The site on this Myb-like domain-containing protein from Mesorhizobium posed a mixed chemical problem. A small hydrophobic patch of leucine and valine, spread over helices and a connecting loop, lay among lysines, an arginine and a few acidic residues. A nanobody (VHH) had to cover that patch while accommodating the charges around it.

Target sequence: MGVVWMERDRSKGRWTREELKQLKQLAAKRVDLNVIAKELGRTPSAVRTKATQRAIPLKGTKKIGLV

Starting nanobody: EVQLVESGGGVVQPGGSLRLSCAASGSTAGVLYWAWYRQAPGKQRELVALILDDGFTISADSVKGRFTISRVNAKDTVYLQMNSLRPEDTALYYCYMRRRLGGRDFDYWGQGTLVTVSS

Structure prediction before any mutation:
């Protein structure tokens, strides 16, 4: 196929502004991580990592024993 | 304090429908969302659907297009309309409410209503 299809799936790799907004909204309502992840079509790990990077508190986030 | 009371469970044939109701006694001030969970024998409890205080809904993939969560404004009642029921929907269904008061989160669970789907 010679036509470049720039409509590649970007929602599963890169986070869109809309996904970040929805993450913030669901987290603010204290929706559980697994539920947020399924709604966004992402893994719980990906959601947790993104939330940490953006300083978004999550309901039920288990503390990691790295300290 | 809040109590949640479910009703509407029963025995139904595959392909049938049921409507579950959940009534809250007491204040629902500060509600963040309502939800229905279910637990089949030998399995972990799972989310079926939730509805945020602003009306946004989320449903499990296994029930999308078949189950609808709703609530009526000015009522402390949440519904789960279950259509096209399957044997795998057999479970104890729990009403759940989460609220935030004074910066603290509170969880409330009903006692459950049994749904059995069998021929």
């Amino acid at each position: 196929m010679g036509v470049v299809w720039m409509e590649r799936d970007r929602s599963k790799g890169r986070w869109t502004r809309e996904e970040l907004k929805q993450l913030k909204q669901l987290a603010a309502k204290r929706v559980d991580l697994n539920v947020i992840a399924k709604e966004l079509g992402r893994t719980p790990s990906a959601v947790r990592t993104k939330a940490t990077q953006r300083a978004i508190p999550l309901k039920g986030t288990k503390k990691i024993g790295l300290v | 304090e809040v109590q949640l009371v479910e009703s509407g469970g029963g025995v139904v044939q595959p392909g049938g429908s049921l409507r579950l109701s959940c009534a809250a006694s007491g204040s629902t001030a500060g509600v963040l969302y309502w939800a229905w969970y279910r637990q089949a024998p030998g399995k972990q409890r799972e989310l079926v659907a939730l509805i945020l205080d602003d009306g946004f809904t989320i449903s499990a993939d296994s029930v999308k297009g078949r189950f609808t969560i709703s609530r009526v404004n000015a009522k402390d009642t949440v519904y789960l309309q279950m259509n096209s029921l399957r044997p795998e929907d057999t479970a104890l269904y729990y009403c759940y409410m989460r609220r935030r008061l004074g910066g603290r989160d509170f969880d409330y669970w009903g006692q459950g209503t049994l749904v059995t789907v069998s021929s």

The structures and binding effects described here, however plausible, were computed and not measured. Numbering runs sequentially along each chain, without an antibody scheme, and residues belong to the nanobody unless marked as the target's. Each variant was made from the best design up to that point, called the parent sequence.

## Variant 1: Y33I/R100Y

Y33 in CDR1 rested against target V31, while R100 in CDR3 sat close to the like-charged target R30. Y33I/R100Y was set against the starting design, and its predicted binding was superior, so it became the parent sequence.

I33 kept the contact with target V31, and Y100 packed against target R30. Among other adjustments, L52 reached target V31 and I58 left target L26. Replacing a repelling charge with an aromatic ring plausibly helped, although neither mutation was tested alone.

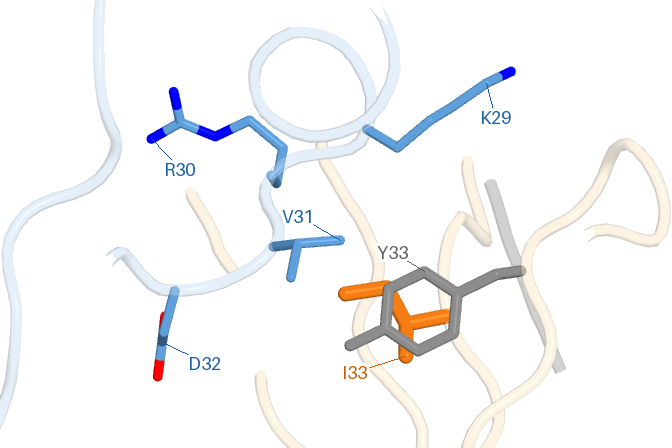
Y33I beside target K29, R30, V31 and D32, with the old side chain gray, the new one orange and the target's residues blue. Each close-up shows one of several predicted models, with close polar atoms joined by dashes; the text counts only contacts that most of the models share.

## Variant 2: L32W/F56L/I58T/R98F

L32 in CDR1 touched target K29 and R30. In CDR2, F56 covered target L26, and I58 met target V35 and E39. R98 in CDR3 hydrogen-bonded to the backbone of target R30, paired with target D32 and lay against the like-charged target K59. My read on L32W/F56L/I58T/R98F was a large predicted loss in affinity.

The variant could not be placed reliably on the target and was dropped. Crowding at 32, reduced hydrophobic cover in CDR2 and lost polar bonds at 98 were all possible causes.

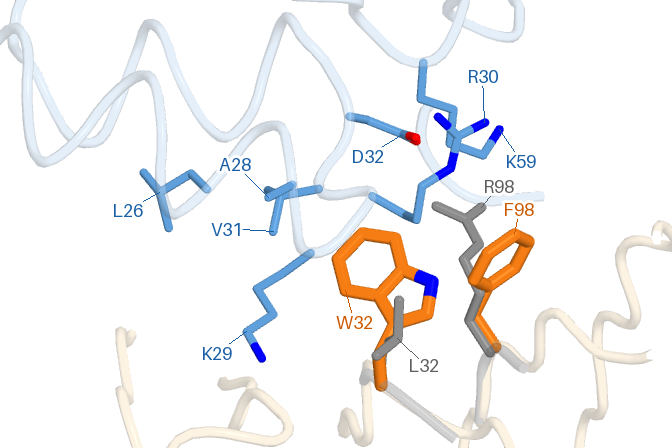
L32W and R98F laid onto the parent's pose, near target K29, R30, D32 and K59.

## Variant 3: L52M/R98K

L52 in CDR2 lay across target K29 and V31, and R98 bonded to target R30 and D32. On evaluation, L52M/R98K was predicted to bind far more weakly than the parent sequence, which was retained.

No dependable binding mode emerged, although both mutations looked conservative. Lysine keeps arginine's charge without its hydrogen-bonding geometry, and methionine lacks leucine's branch, so either could have disturbed the fit.

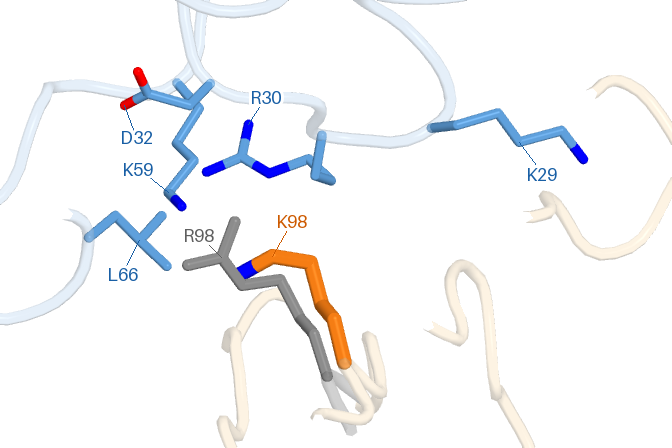
R98K with target K29, R30, D32 and K59.

## Variant 4: R99K/R104V

Neither R99 nor R104, both in CDR3, made a lasting contact with the target. Set against the parent sequence, R99K/R104V showed superior computed binding, and both mutations were carried forward.

The new residues also stayed clear of the target, so contacts did not explain the gain. Shedding a positive charge near a basic site, or altering the loop's preferred shape, may have contributed.

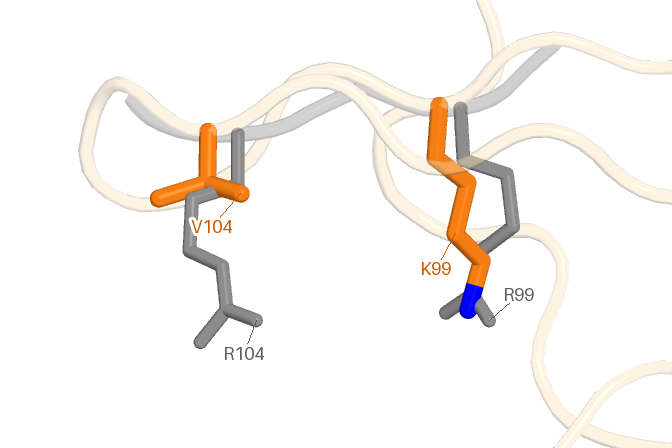
R99K and R104V, with no target residue close enough to be drawn.

## Variant 5: L52S/D54W

In CDR2, L52 packed against target K29 and V31, while D54 only grazed target K29. I read L52S/D54W as a steep fall in expected affinity, and it was not kept.

The model found no convincing placement. Serine may have left hydrophobic surface uncovered, or tryptophan may have been too bulky a substitute for a small acid beside a lysine.

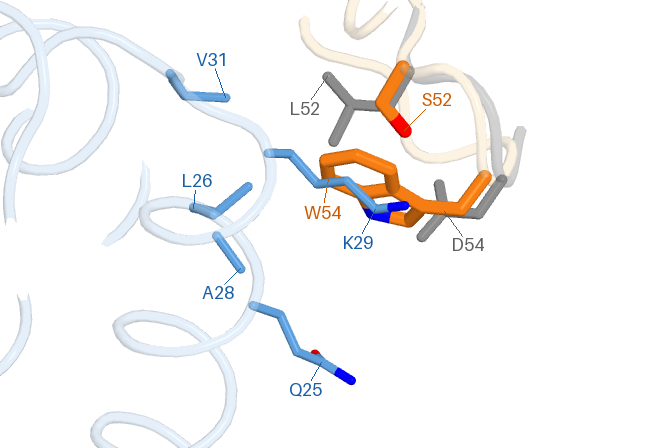
D54W and L52S laid onto the parent's pose, near target Q25, L26, K29 and V31.

## Variant 6: V31A/I33Y/K99L/L101I

I33 touched target V31, whereas the nanobody's own V31, K99 and L101 had no stable partners on the target. Once evaluated, V31A/I33Y/K99L/L101I was expected to bind more weakly, and the parent sequence stood.

Y33 still met target V31, and the other new residues remained out of contact. L52 lost target V31, while gains elsewhere included a hydrogen bond from D54 to target Q25. As the only mutation at the interface, I33Y was the likeliest cause, though an unproven one.

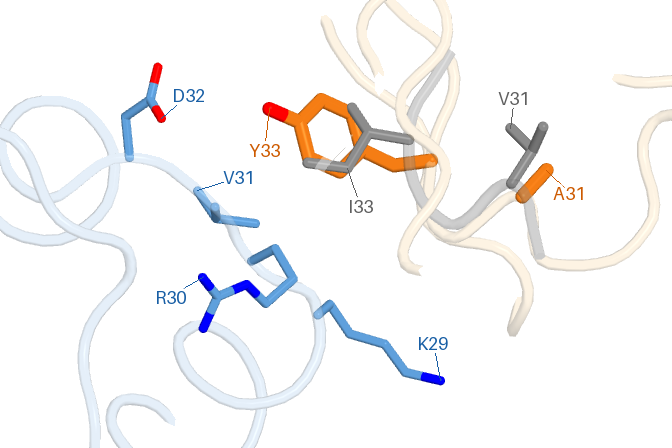
I33Y and V31A on the nanobody, with target K29, R30, V31 and D32.

## Variant 7: I33Y/G103P

I33 sat on target V31, and G103 in CDR3 made no regular contact. When I33Y/G103P was compared with the parent sequence, its modelled binding was inferior, and it was set aside.

Y33 held target V31, but L52 traded target V31 for Q25, I58 traded target V35 for L26, and D105 left target K59. Tyrosine may have rearranged the neighboring packing, although proline could also have constrained CDR3.

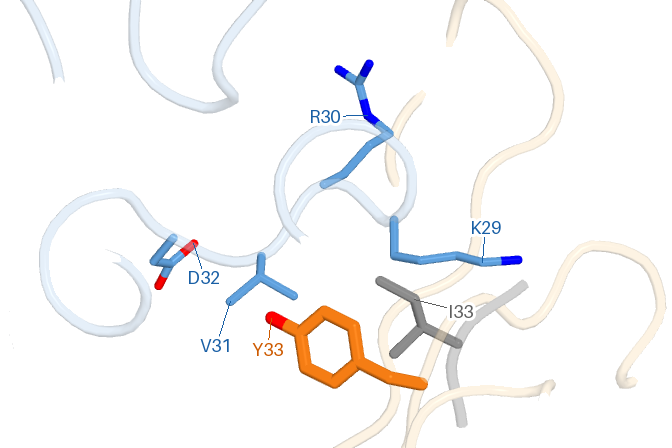
I33Y next to target K29, R30, V31 and D32.

## Variant 8: D54A/D105W

D54 brushed target K29, while D105 in CDR3 formed a salt bridge with target R30 and leaned on target K59. My reading of D54A/D105W was a large loss in computed affinity, leaving the parent sequence unchanged.

No trustworthy complex was obtained. Two acids had been removed opposite basic residues, and the salt bridge at 105 seemed the more consequential loss.

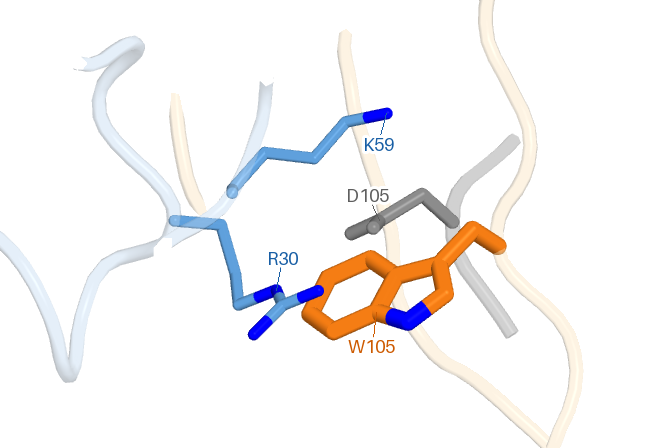
D105W laid onto the parent's pose, with target R30 and K59.

## Variant 9: I33Y/F106Y

I33 contacted target V31, and F106 in CDR3 had no persistent contact. Evaluation of I33Y/F106Y predicted weaker binding than the parent sequence, so neither mutation was kept.

The nanobody shifted on the target. Y33 stayed on target V31 and L50 joined it, while L52 moved to target Q25 and I58 lost target V35. Another decline with I33Y, in different company, strengthened the suspicion that tyrosine suited this position poorly.

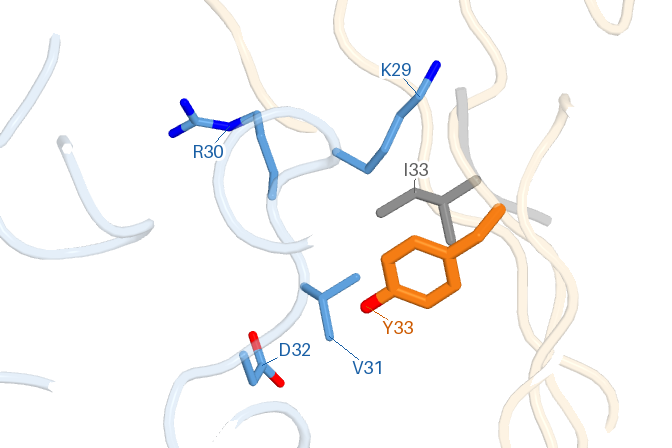
I33Y and the target segment from K29 to D32.

## Variant 10: I33Y/K99T/Y100L/F106Y

I33 lay on target V31 and Y100 on target R30, with K99 and F106 making no sustained contact. I33Y/K99T/Y100L/F106Y was weighed against the parent sequence and dropped, its predicted binding being inferior.

Y33 retained target V31, but L100 only skimmed target R30, and T99 and Y106 remained unengaged. R98 lost its bonds to target R30 and D32, and L52 lost target V31. A looser hold on the target loop was a reasonable explanation.

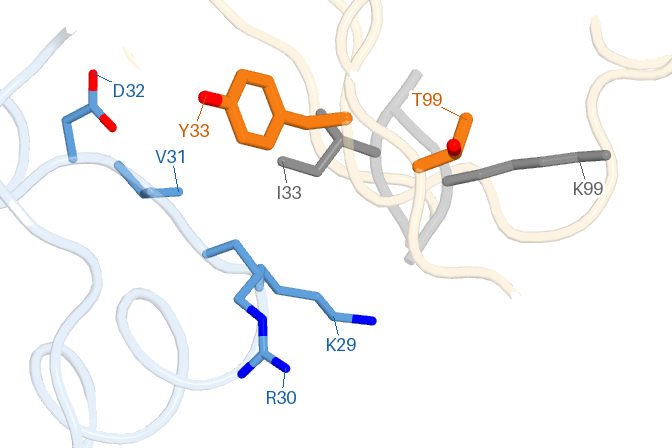
I33Y and K99T, with target K29, R30, V31 and D32.

## Variant 11: L32M/I33F/R98Q/L101V

L32 touched target K29, I33 touched target V31, and L101 had no steady partner. R98 bonded to target R30 and D32 but sat near the positive target K59. My read on L32M/I33F/R98Q/L101V was a predicted gain in affinity, and it became the parent sequence.

M32 and F33 kept the earlier contacts and both added target R30, while V101 stayed out of contact. Q98 gave up the salt bridge, packed against target R30 and K59, and hydrogen-bonded to that lysine, as did Y96. L50 gained target V31, and I58 regained target L26. L52 lost target V31 here too, so that loss alone could hardly explain the earlier declines. Fuller packing and relief of repulsion may both have helped, but no single mutation could be credited.

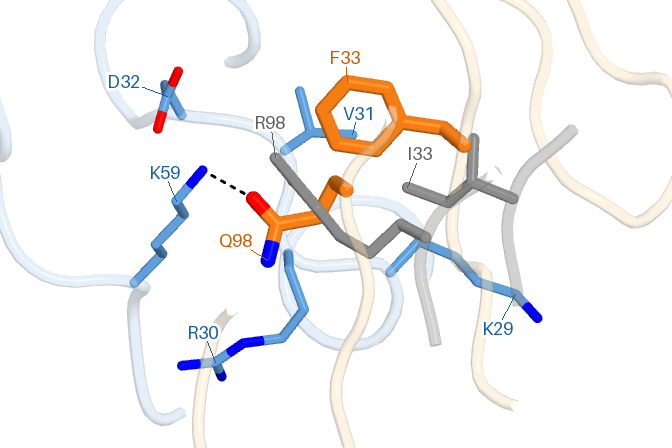
R98Q and I33F, with target R30, V31, D32 and K59.

## Variant 12: Y100H/D105S

Y100 packed against target R30, while D105 paired with that arginine and touched target K59. When evaluated, Y100H/D105S was computed to bind far more weakly than the parent sequence and was discarded.

Its position on the target was left uncertain. Shrinking the ring and removing the acid probably weakened two holds on the same arginine at once.

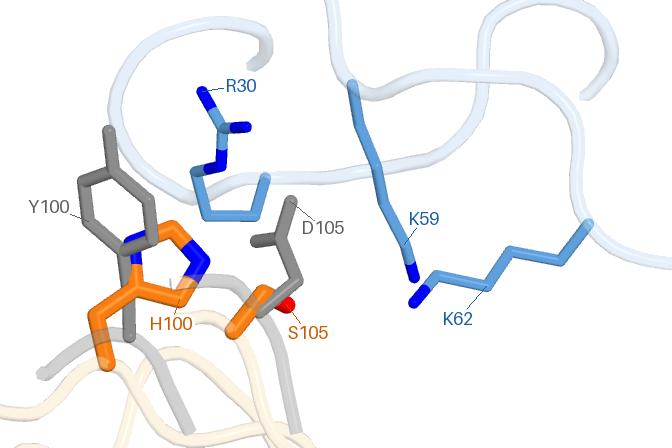
D105S and Y100H laid onto the parent's pose, with target R30, K59 and K62.

## Variant 13: F33D/Y100W

F33 covered target R30 and V31, and Y100 also lay against target R30. Set beside the parent sequence, F33D/Y100W had far inferior predicted binding and went no further.

No reliable arrangement was found. Placing a carboxylate against valine was likely costly, and tryptophan may not have fitted the space used by tyrosine.

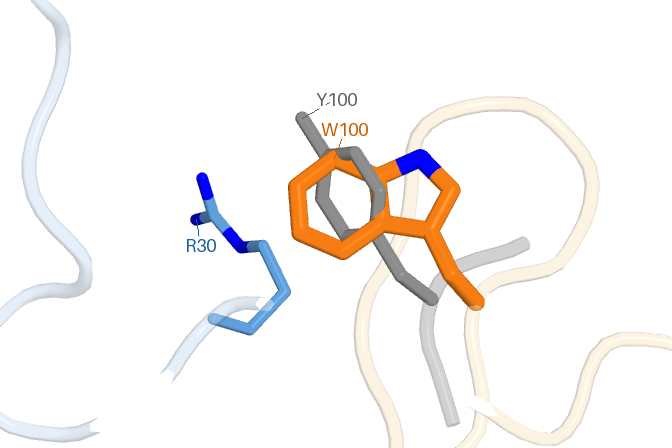
Y100W laid onto the parent's pose, beside target R30.

## Variant 14: T28I/M32A/F33Y/W34M

Within CDR1, M32 met target K29 and R30, and F33 met target R30 and V31. T28 and W34 had no consistent target contact. I read T28I/M32A/F33Y/W34M as a large drop in modelled affinity, and the parent sequence remained.

A32 kept only target K29 and Y33 only target V31, while I28 and M34 added no contacts. The lost packing on target R30 offered one explanation. Replacing W34 may also have altered the loop's internal support.

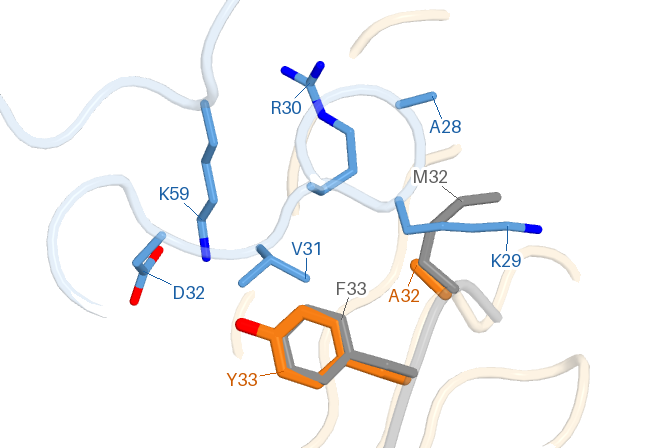
F33Y and M32A, with target K29, R30, V31 and D32.

## Variant 15: F56A/D105Q

F56 rested on target L26, and D105 engaged target R30 and K59. On evaluation, F56A/D105Q was expected to bind much more weakly than the parent sequence and was not adopted.

The model could not settle on a bound structure. Alanine removed a hydrophobic ring and glutamine removed the charge needed for a salt bridge, and either might have been enough.

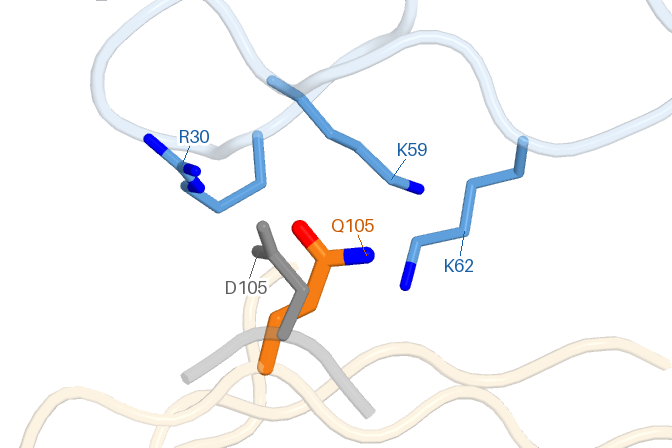
D105Q laid onto the parent's pose, with target R30, K59 and K62.

## Variant 16: F33Y/I58L/Q98R/Y100L

F33 touched target R30 and V31, and I58 touched target L26 and E39. Q98 and Y100 both lay against target R30, with Q98 also hydrogen-bonding to target K59. F33Y/I58L/Q98R/Y100L was set against the parent sequence, and its computed binding was inferior.

The nanobody shifted. L58 and L100 kept their predecessors' partners, but Y33 lost target R30. R98 recovered its bonds to target R30 and D32, while target K59 lost its bonds to positions 98, 96 and 107. The restored salt bridge apparently did not make up for these losses.

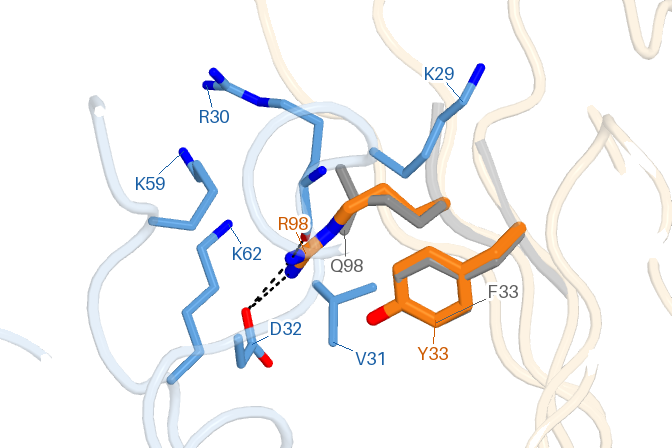
Q98R and F33Y, with target R30, V31, D32 and K59.

## What the predictions favored

The best design was variant 11, which carried L32M/Y33F/R98Q/R99K/R100Y/L101V/R104V relative to the start. It was predicted to bind far better than the starting nanobody, with moderate confidence in the modelled interface.

Final sequence: EVQLVESGGGVVQPGGSLRLSCAASGSTAGVMFWAWYRQAPGKQRELVALILDDGFTISADSVKGRFTISRVNAKDTVYLQMNSLRPEDTALYYCYMQKYVGGVDFDYWGQGTLVTVSS

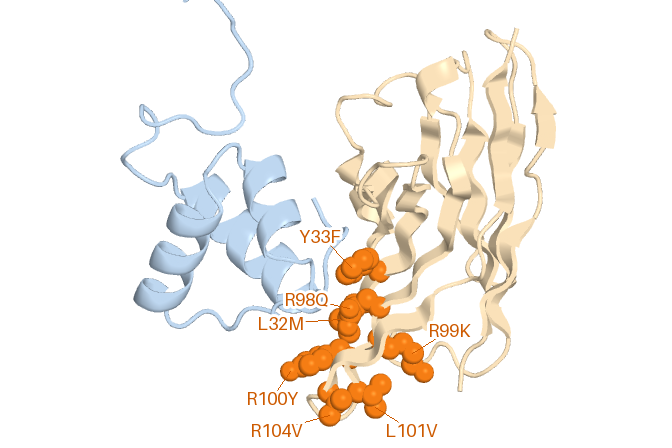
The whole final complex, with the target pale blue, the nanobody pale orange and side chains that differ from the start as orange spheres.

Because mutations always came in groups, the preferences at individual positions remained inferences. The predictions favored surrounding target R30 with packing side chains, M32, F33 and Y100, and giving it an acidic partner in D105. Around target K59 they favored the neutral hydrogen-bonding residues Y96 and Q98, together with a salt bridge from D107. The hydrophobic patch of target L26, V31 and V35 was covered by F33, framework L47, and L50, F56 and I58 in CDR2. At its edge, L52 packed against target K29, D53 paired with that lysine, and D54 hydrogen-bonded to target Q25.

The most consistent warnings were against tyrosine at 33 and loss of the acid at 105, since every variant that introduced either fared worse. Aspartate at 33 and small side chains at 32, 52 or 56 also accompanied large predicted losses, on thinner evidence. Overall, the predictions favored a binder with nonpolar cover over the patch and acids or neutral polar groups facing the basic residues, avoiding positive charge at 98 and 100.